Researcher: The target is the Stress responsive A/B Barrel Domain: MIKHIVMWTLKEKAEGASKKENIAKMKAMLESLEDKIEEIKAFEVGVNYNDSKAAHDLLLYSEFEDKDALARYQVHPDHVKVAEFVRAVTEDRAVVDYQL

The starting nanobody, numbered sequentially like the target, is: EVQLLESGGGEVQPGGSLRLSCAASGFPIEEYAKSWYRQAPGKQREWVSVIAPNRHTAYAESVKGRFTISRDNAKNTLYLQMSSLRAEDTAVYYCAKYEDDYDIFDVDYWGQGTLVTVKP

Structure prediction before any mutation:
Amino acid sequence: MIKHIVMWTLKEKAEGASKKENIAKMKAMLESLEDKIEEIKAFEVGVNYNDSKAAHDLLLYSEFEDKDALARYQVHPDHVKVAEFVRAVTEDRAVVDYQL
Amino acid sequence: EVQLLESGGGEVQPGGSLRLSCAASGFPIEEYAKSWYRQAPGKQREWVSVIAPNRHTAYAESVKGRFTISRDNAKNTLYLQMSSLRAEDTAVYYCAKYEDDYDIFDVDYWGQGTLVTVKP
């Protein structure tokens, strides 16, 4: 099982909307992928509740059977569409990919 | 220095075929995800197709079944084979290299573009 963990901070304003609005839209768009992409074995989008200097705004926790499944997810057409919006609203992004 | 040089654009009749090439230098094309994008006059740039390092491919719905992305590692060149061309395929076509091997978040480099015109 491959674990794919992503954290984002969003721009204060982007795509004609506030950070708070874009967090909600991004969460919904990411969550819509679970039903469209069969490679996804686990998928959780969390919104940060505790504001601190180190805090990010959102987290994705996801699981894939192997590295090839993660690669197919990354380039899936529905993921590409979501990635276009995510790129437009993101200030900073961090990723950890691992397996136990 | 990274460079992406598109070629193979031109005028074609509806239903015709063209093959676009994107000659890459400064990086090995097999190590990064790469895409074709296109921009029609007066429209936003839109994604067309991607090929991953493991050769997995994906296509926008508007071109699926008509376009084929491929690469030749020995020539360090990305291709887009276009068939059954329609007027709405008229656009400047760009190749793009992403920053990472599979992560398609940031485009690292863009080519200069090659014009495809499908005559009415």

Modeller: All structures and outcomes here are computed predictions, untested by experiment.

Researcher: The first round gives the nanobody p.Ala52Trp in CDR2, with p.Tyr98Gln and p.Asp103Gln in CDR3. What happens?

Modeller: It comes out behind the starting design, our reference, in the prediction. CDR2 gains bulk while CDR3 loses a ring and a charge. Neither design docks reliably, so contacts cannot explain the difference.

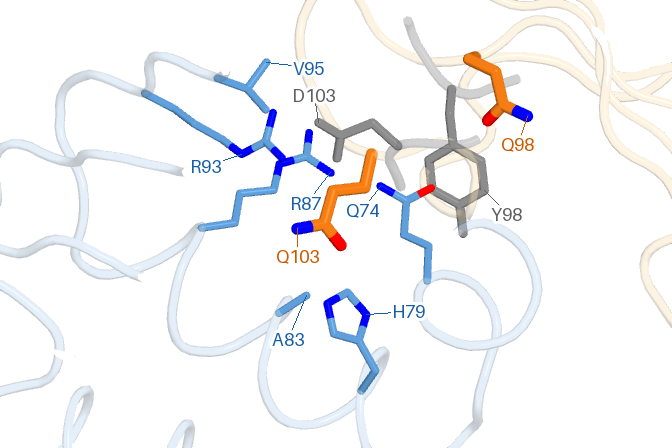
Swaps p.Asp103Gln and p.Tyr98Gln, old side chains gray and new ones orange, with target residues including Gln74, Arg87 and Arg93 in blue. Each close-up shows one of several predicted models, with close polar atoms joined by dashes; a bond that most other predictions lack is treated as absent in the text.

Researcher: What about p.Ala58Ser in CDR2 with p.Phe105Tyr in CDR3?

Modeller: Predicted binding is about the same, so neither is kept. A defined pose does appear. Ser58 hydrogen-bonds to the target's Val75 backbone and touches Pro77. Tyr105 lies against the target's Trp8, His79, Ala83, Val86 and Arg93, hydrogen-bonding to His79 and, through its backbone, to Arg87. Plausible contacts alone do not guarantee an advantage.

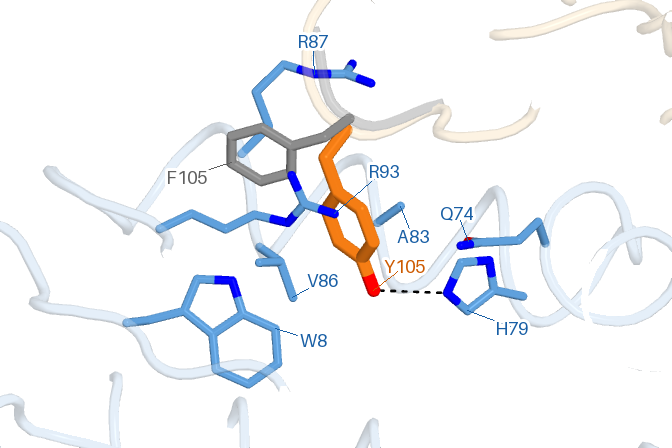
Swap p.Phe105Tyr with target Trp8, His79, Arg87 and Arg93.

Researcher: And p.Ala58Tyr, p.Phe105Leu and p.Asp106Gln?

Modeller: They are predicted to impair binding. Position 58 grows much larger, 105 loses its aromatic ring and 106 its charge. With the pose uncertain, the cause stays open.

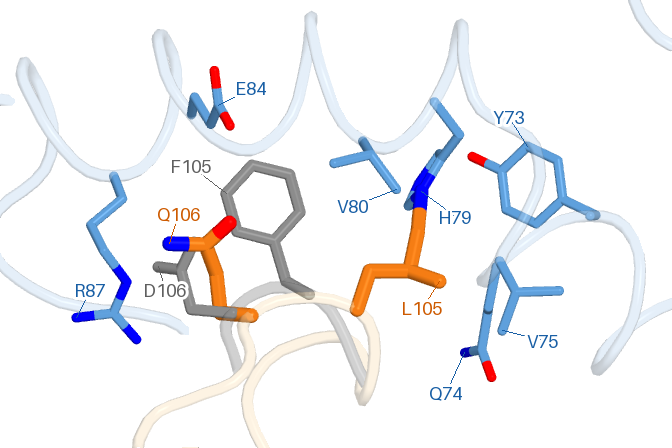
Swaps p.Phe105Leu and p.Asp106Gln, the old binder overlaid on the new pose, with target Gln74, His79 and Arg87.

Researcher: How do p.His56Gln in CDR2 and p.Tyr98Glu and p.Tyr102His in CDR3 fare?

Modeller: This design falls behind in the prediction. Two tyrosines give way to smaller, more polar residues, but there is no dependable placement to interpret.

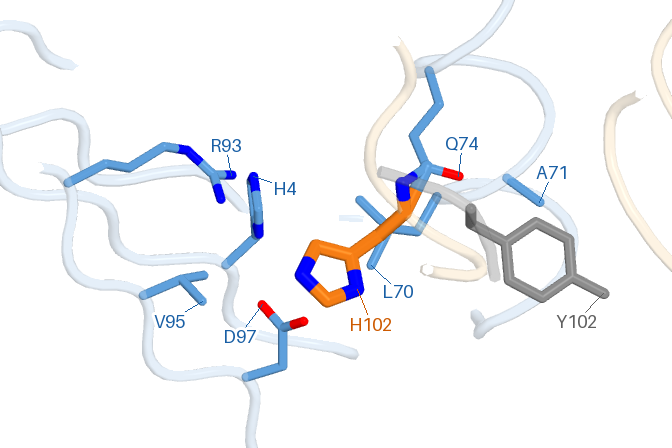
Swap p.Tyr102His with target Leu70, Ala71 and Gln74.

Researcher: Suppose p.Tyr98Glu comes with p.His56Met instead?

Modeller: That pair is predicted to destabilize the complex, again without a settled pose. The acid at 98 is common to both rounds, though it never appears alone and cannot take the blame by itself.

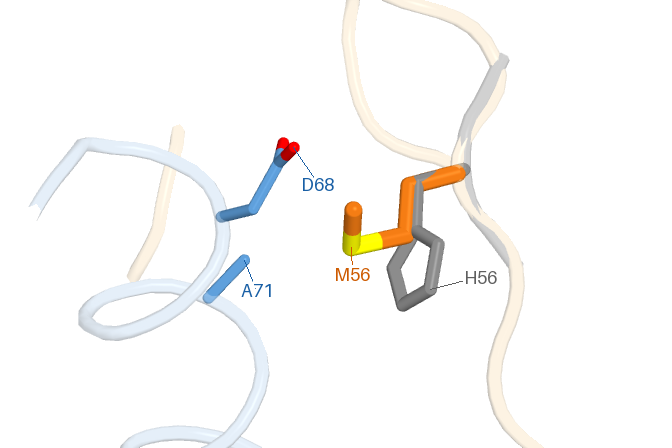
Swap p.His56Met, the old binder overlaid on the new pose, with target Asp68 and Ala71.

Researcher: What comes of p.Tyr59Ile in CDR2 with p.Phe105Thr?

Modeller: Binding is predicted to be impaired. Both swaps replace flat rings with smaller branched side chains. Lost packing surface is a possible reason, but the docking is too uncertain to show it.

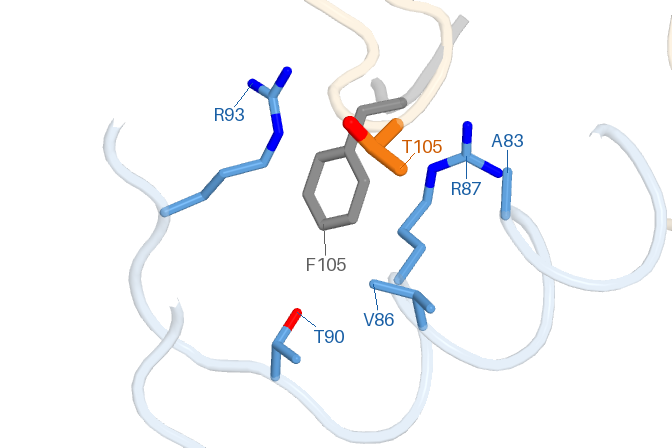
Swap p.Phe105Thr with target Val86, Arg87 and Arg93.

Researcher: And p.Ala58Ile, with p.Ile104Asn and p.Asp106Lys in CDR3?

Modeller: The prediction puts them behind, leaving the starting design as the reference. They enlarge 58, make 104 polar and reverse the charge at 106, with no trustworthy contacts to separate their effects.

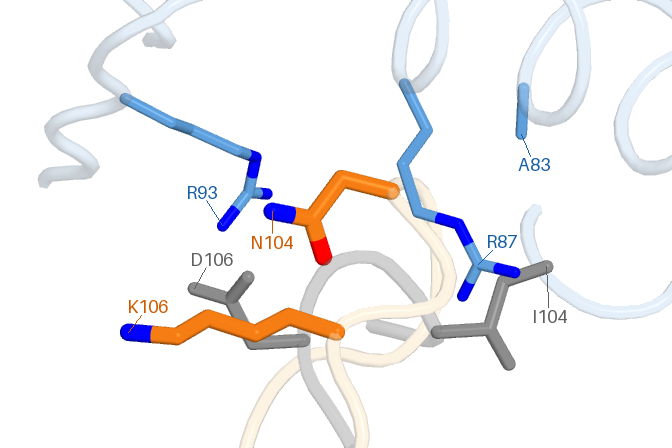
Swaps p.Ile104Asn and p.Asp106Lys, the old binder overlaid on the new pose, with target Ala83, Arg87 and Arg93.

Researcher: What about p.Asp103Tyr, p.Phe105Tyr and p.Val107Ile, all in CDR3?

Modeller: Together they are predicted to improve binding, and this becomes the reference. In a now well-defined pose, Tyr103 rests on the target's strand residues His4, Val95 and Asp97, hydrogen-bonding to Asp97. Tyr105 hydrogen-bonds to target His4, lies along Arg93 and uses its backbone to bond to Arg87. Ile107 leans on that same Arg87.

A tyrosine at 103 can donate a hydrogen bond to an acid that aspartate would tend to repel. That may contribute, although the three swaps share the credit.

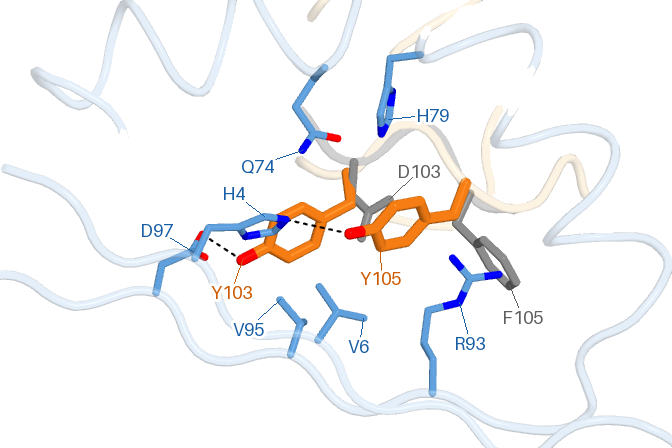
Swaps p.Phe105Tyr and p.Asp103Tyr with target His4, Arg93, Val95 and Asp97.

Researcher: From there, what do p.Ile104Asn and p.Asp106Ala do?

Modeller: They are predicted to destabilize the complex severely. In the reference, Ile104 contacts the target's helix at Gln74 and Val75, its backbone bonding to Gln74, while Asp106 forms a salt bridge with target Arg93. After the swaps the pose becomes unreliable, perhaps because hydrophobic packing and a charge pair are removed together.

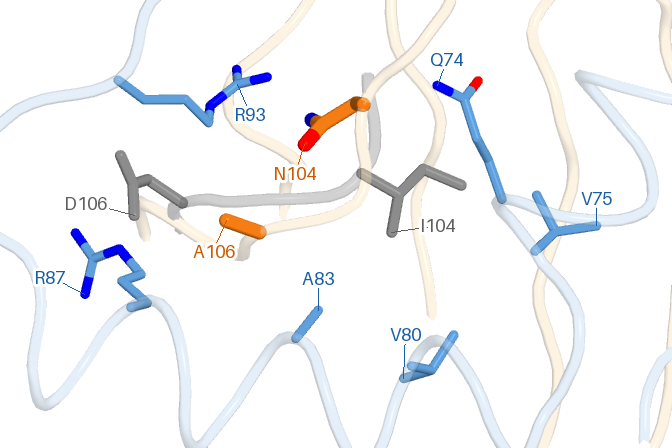
Swaps p.Ile104Asn and p.Asp106Ala with target Gln74, Val75 and Arg93.

Researcher: How about p.Tyr102Thr with p.Tyr103Gln?

Modeller: That comes out far behind in the prediction. It removes the ring at 102 that touches target Leu70 and the ring at 103 that covers target His4, Val95 and Asp97, and no clear docking remains. The replacements can still form hydrogen bonds, which suggests that polarity cannot substitute for the tyrosines' shape and reach.

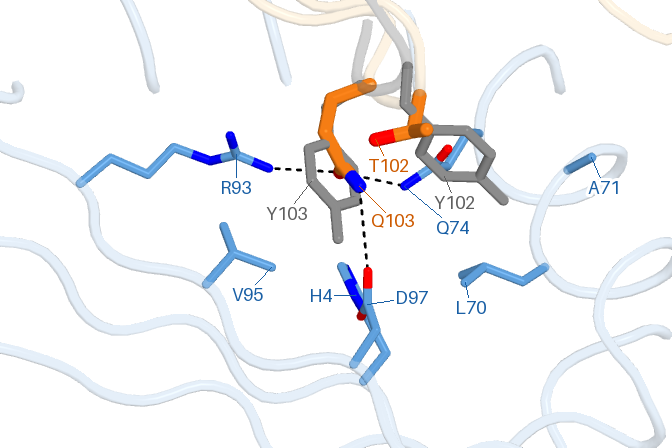
Swaps p.Tyr103Gln and p.Tyr102Thr with target His4, Leu70, Val95 and Asp97.

Researcher: And p.Ala58Gly with p.Ile104Leu?

Modeller: This pair comes out ahead in the prediction and is carried forward. Ala58 sits against the target's Val75 and Pro77, whereas Gly58 only grazes Val75. Leu104 keeps the packing on target Gln74 and Val75 but loses the backbone hydrogen bond. These contacts do not explain the gain. Glycine's small size or leucine's different branching might let the binder settle more comfortably against the helix.

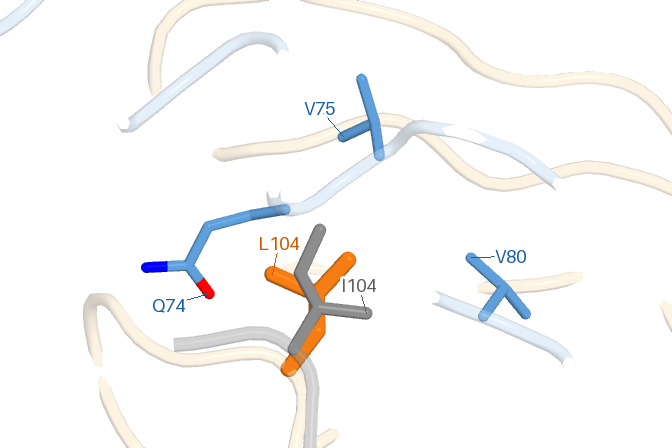
Swap p.Ile104Leu with target Gln74, Val75 and Val80.

Researcher: What happens with p.Ala52Leu and p.Pro53Ala in CDR2?

Modeller: Binding is predicted to improve, and both join the reference. Ala52 hardly reaches target Val75, while the longer Leu52 packs against it, a natural hydrophobic match. Position 53 makes no lasting target contact either way, though removing proline may let the loop adjust.

Elsewhere, Tyr102 gains packing on target Leu70 and Ala71 and a hydrogen bond to the Ala71 backbone. His56 loses contact with target Arg72 and Val75, and Tyr103 stops packing on target Asp97 but keeps its hydrogen bond. The benefit may therefore involve a wider rearrangement.

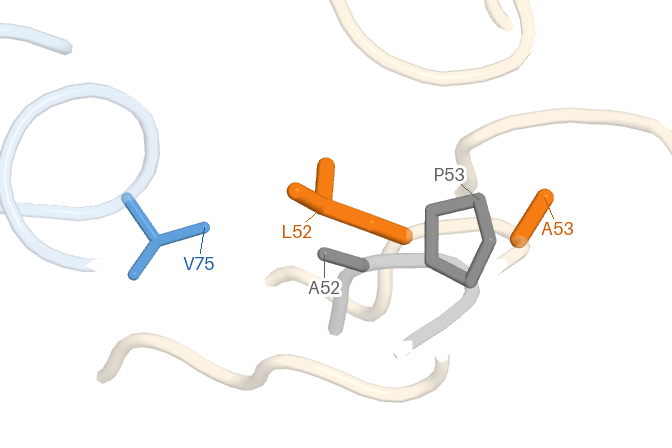
Swaps p.Ala52Leu and p.Pro53Ala with target Val75.

Researcher: How do p.His56Trp and p.Tyr105Asp fare?

Modeller: They are predicted to impair binding greatly. His56 touches target Ala71, and Trp56 extends that to Asp68 and Arg72. Asp105 keeps the backbone bond to target Arg87 and the packing on Arg93, adding a salt bridge to the latter. The added contacts leave the loss unexplained. Possibly an acid is costly to bury beside the binder's own Asp106, or tryptophan fits awkwardly.

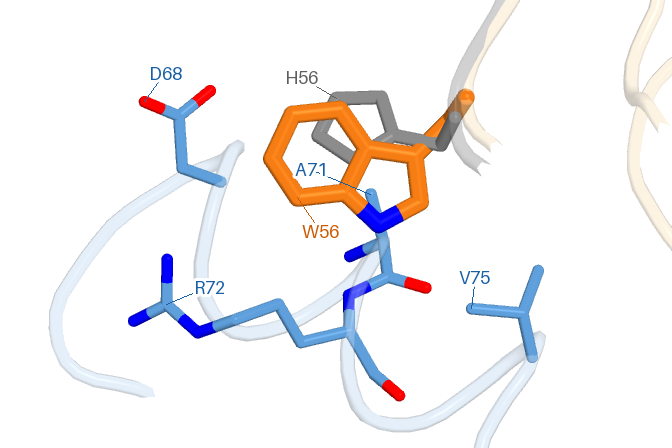
Swap p.His56Trp with target Asp68, Ala71, Arg72 and Val75.

Researcher: What about p.Tyr59Phe, p.Tyr102Leu and p.Tyr103Trp?

Modeller: The prediction places this design far behind. Position 59 goes from brushing target Val75 and Pro77 to brushing only Pro77. Leu102 merely skims target Gln74, giving up tyrosine's packing on Leu70, Ala71 and Gln74 and its bond to the Ala71 backbone.

Trp103 keeps target His4 and Gln74 and adds Leu70, Tyr73 and His79, but loses Val95 and the Asp97 hydrogen bond. Leu104 gains a backbone bond to target Arg87, and Tyr105 reaches target Trp8 and Val86. These additions seem unable to replace the specific interactions of the tyrosines at 102 and 103.

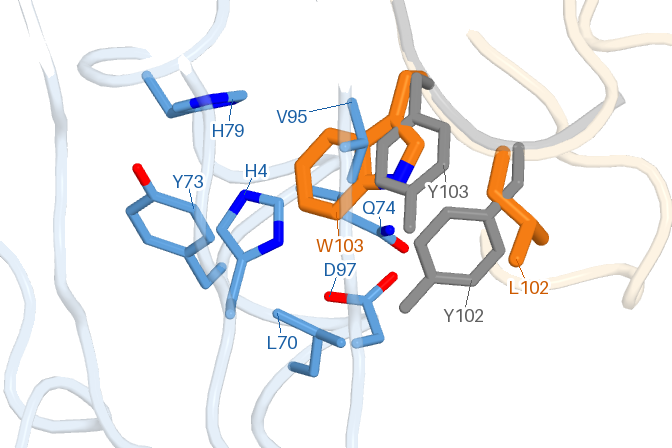
Swaps p.Tyr103Trp and p.Tyr102Leu with target His4, Leu70, Gln74 and Asp97.

Researcher: And p.Leu52Val with p.Gly58Asn?

Modeller: A large destabilization of the complex is predicted. Val52 still contacts target Val75, as leucine does. Asn58 replaces glycine's glancing touch with packing on target Val75 and Pro77 and a bond to the Val75 backbone. No lost contact accounts for this. Tyrosine and isoleucine at 58 also appear in losing designs, hinting at limited room, but the shorter valine could matter too.

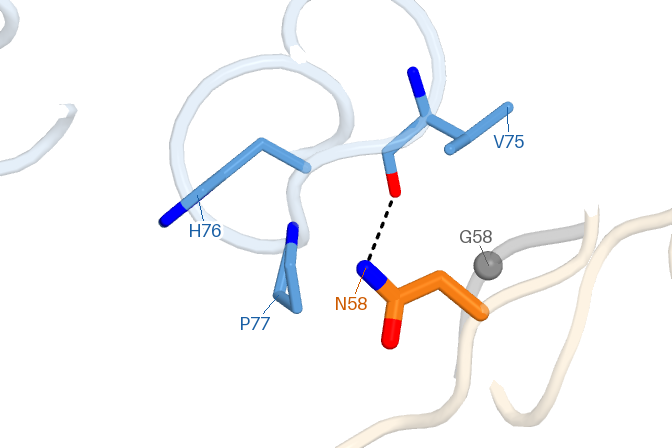
Swap p.Gly58Asn with target Val75, His76 and Pro77.

Researcher: What do p.His56Arg and p.Tyr105Phe do?

Modeller: They leave predicted binding essentially unchanged, and the reference stays. Arg56 retains target Ala71, adds Arg72 and Val75, and forms a salt bridge with Asp68. Phe105 preserves the contacts with target Arg87 and Arg93 and adds Val6 and Val95. Leu104 gains a backbone bond to target Arg87, while Tyr102 loses target Leu70. The hydroxyl at 105 looks dispensable here, unless the swaps offset each other.

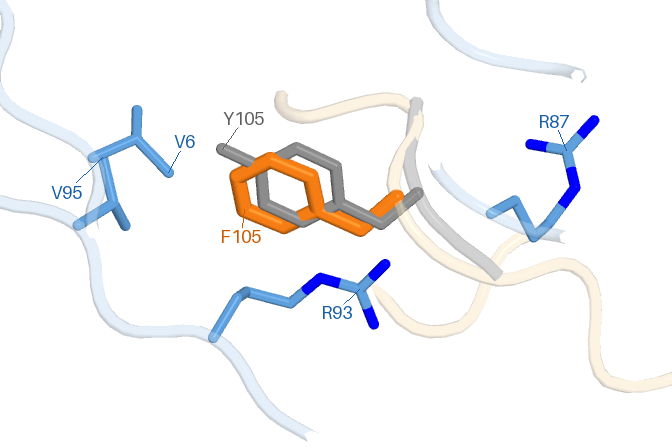
Swap p.Tyr105Phe with target Val6, Arg87, Arg93 and Val95.

Researcher: Which design is best overall?

Modeller: The reference from round twelve, far ahead of the start in the prediction. It carries p.Ala52Leu, p.Pro53Ala, p.Ala58Gly, p.Asp103Tyr, p.Ile104Leu, p.Phe105Tyr and p.Val107Ile: EVQLLESGGGEVQPGGSLRLSCAASGFPIEEYAKSWYRQAPGKQREWVSVILANRHTGYAESVKGRFTISRDNAKNTLYLQMSSLRAEDTAVYYCAKYEDDYYLYDIDYWGQGTLVTVKP

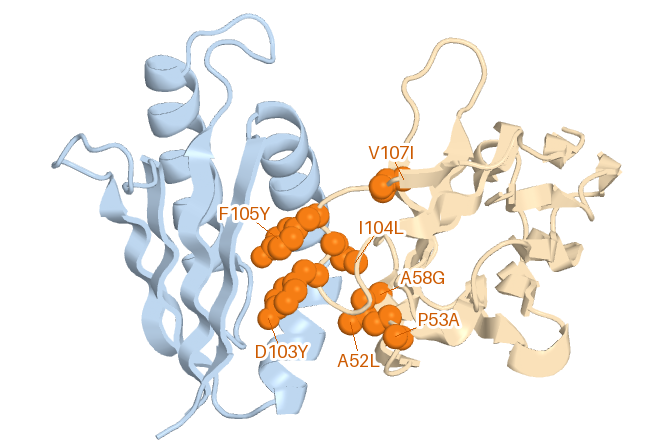
The whole final complex, target pale blue and binder pale orange, with side chains that differ from the start as orange spheres.

Researcher: What does this target want from a binder?

Modeller: The predictions favor an aromatic CDR3 spanning helix and strands. Tyr102 covers target Leu70, Ala71 and Gln74, bonding to the Ala71 backbone, and Tyr103 covers target His4, Gln74 and Val95, bonding to Asp97. They also favor tyrosine or phenylalanine at 105 and aspartate at 106 against target Arg93, a hydrophobic residue at 104, and Ile107 against target Arg87.

In CDR2, the favored arrangement has Val50 and Leu52 on target Val75, His56 on target Ala71, and a very small residue at 58. The unvaried framework also contributes: Tyr37 hydrogen-bonds to target Glu84, and Trp47 rests on target Pro77 and Val80.

The predictions disfavor designs that replace the tyrosine at 102 or 103, make 104 polar, remove the ring at 105 or the acid at 106, or put bulk at 58. Since swaps always come in groups, each preference is an inference, and extra contacts alone are a poor guide to predicted binding.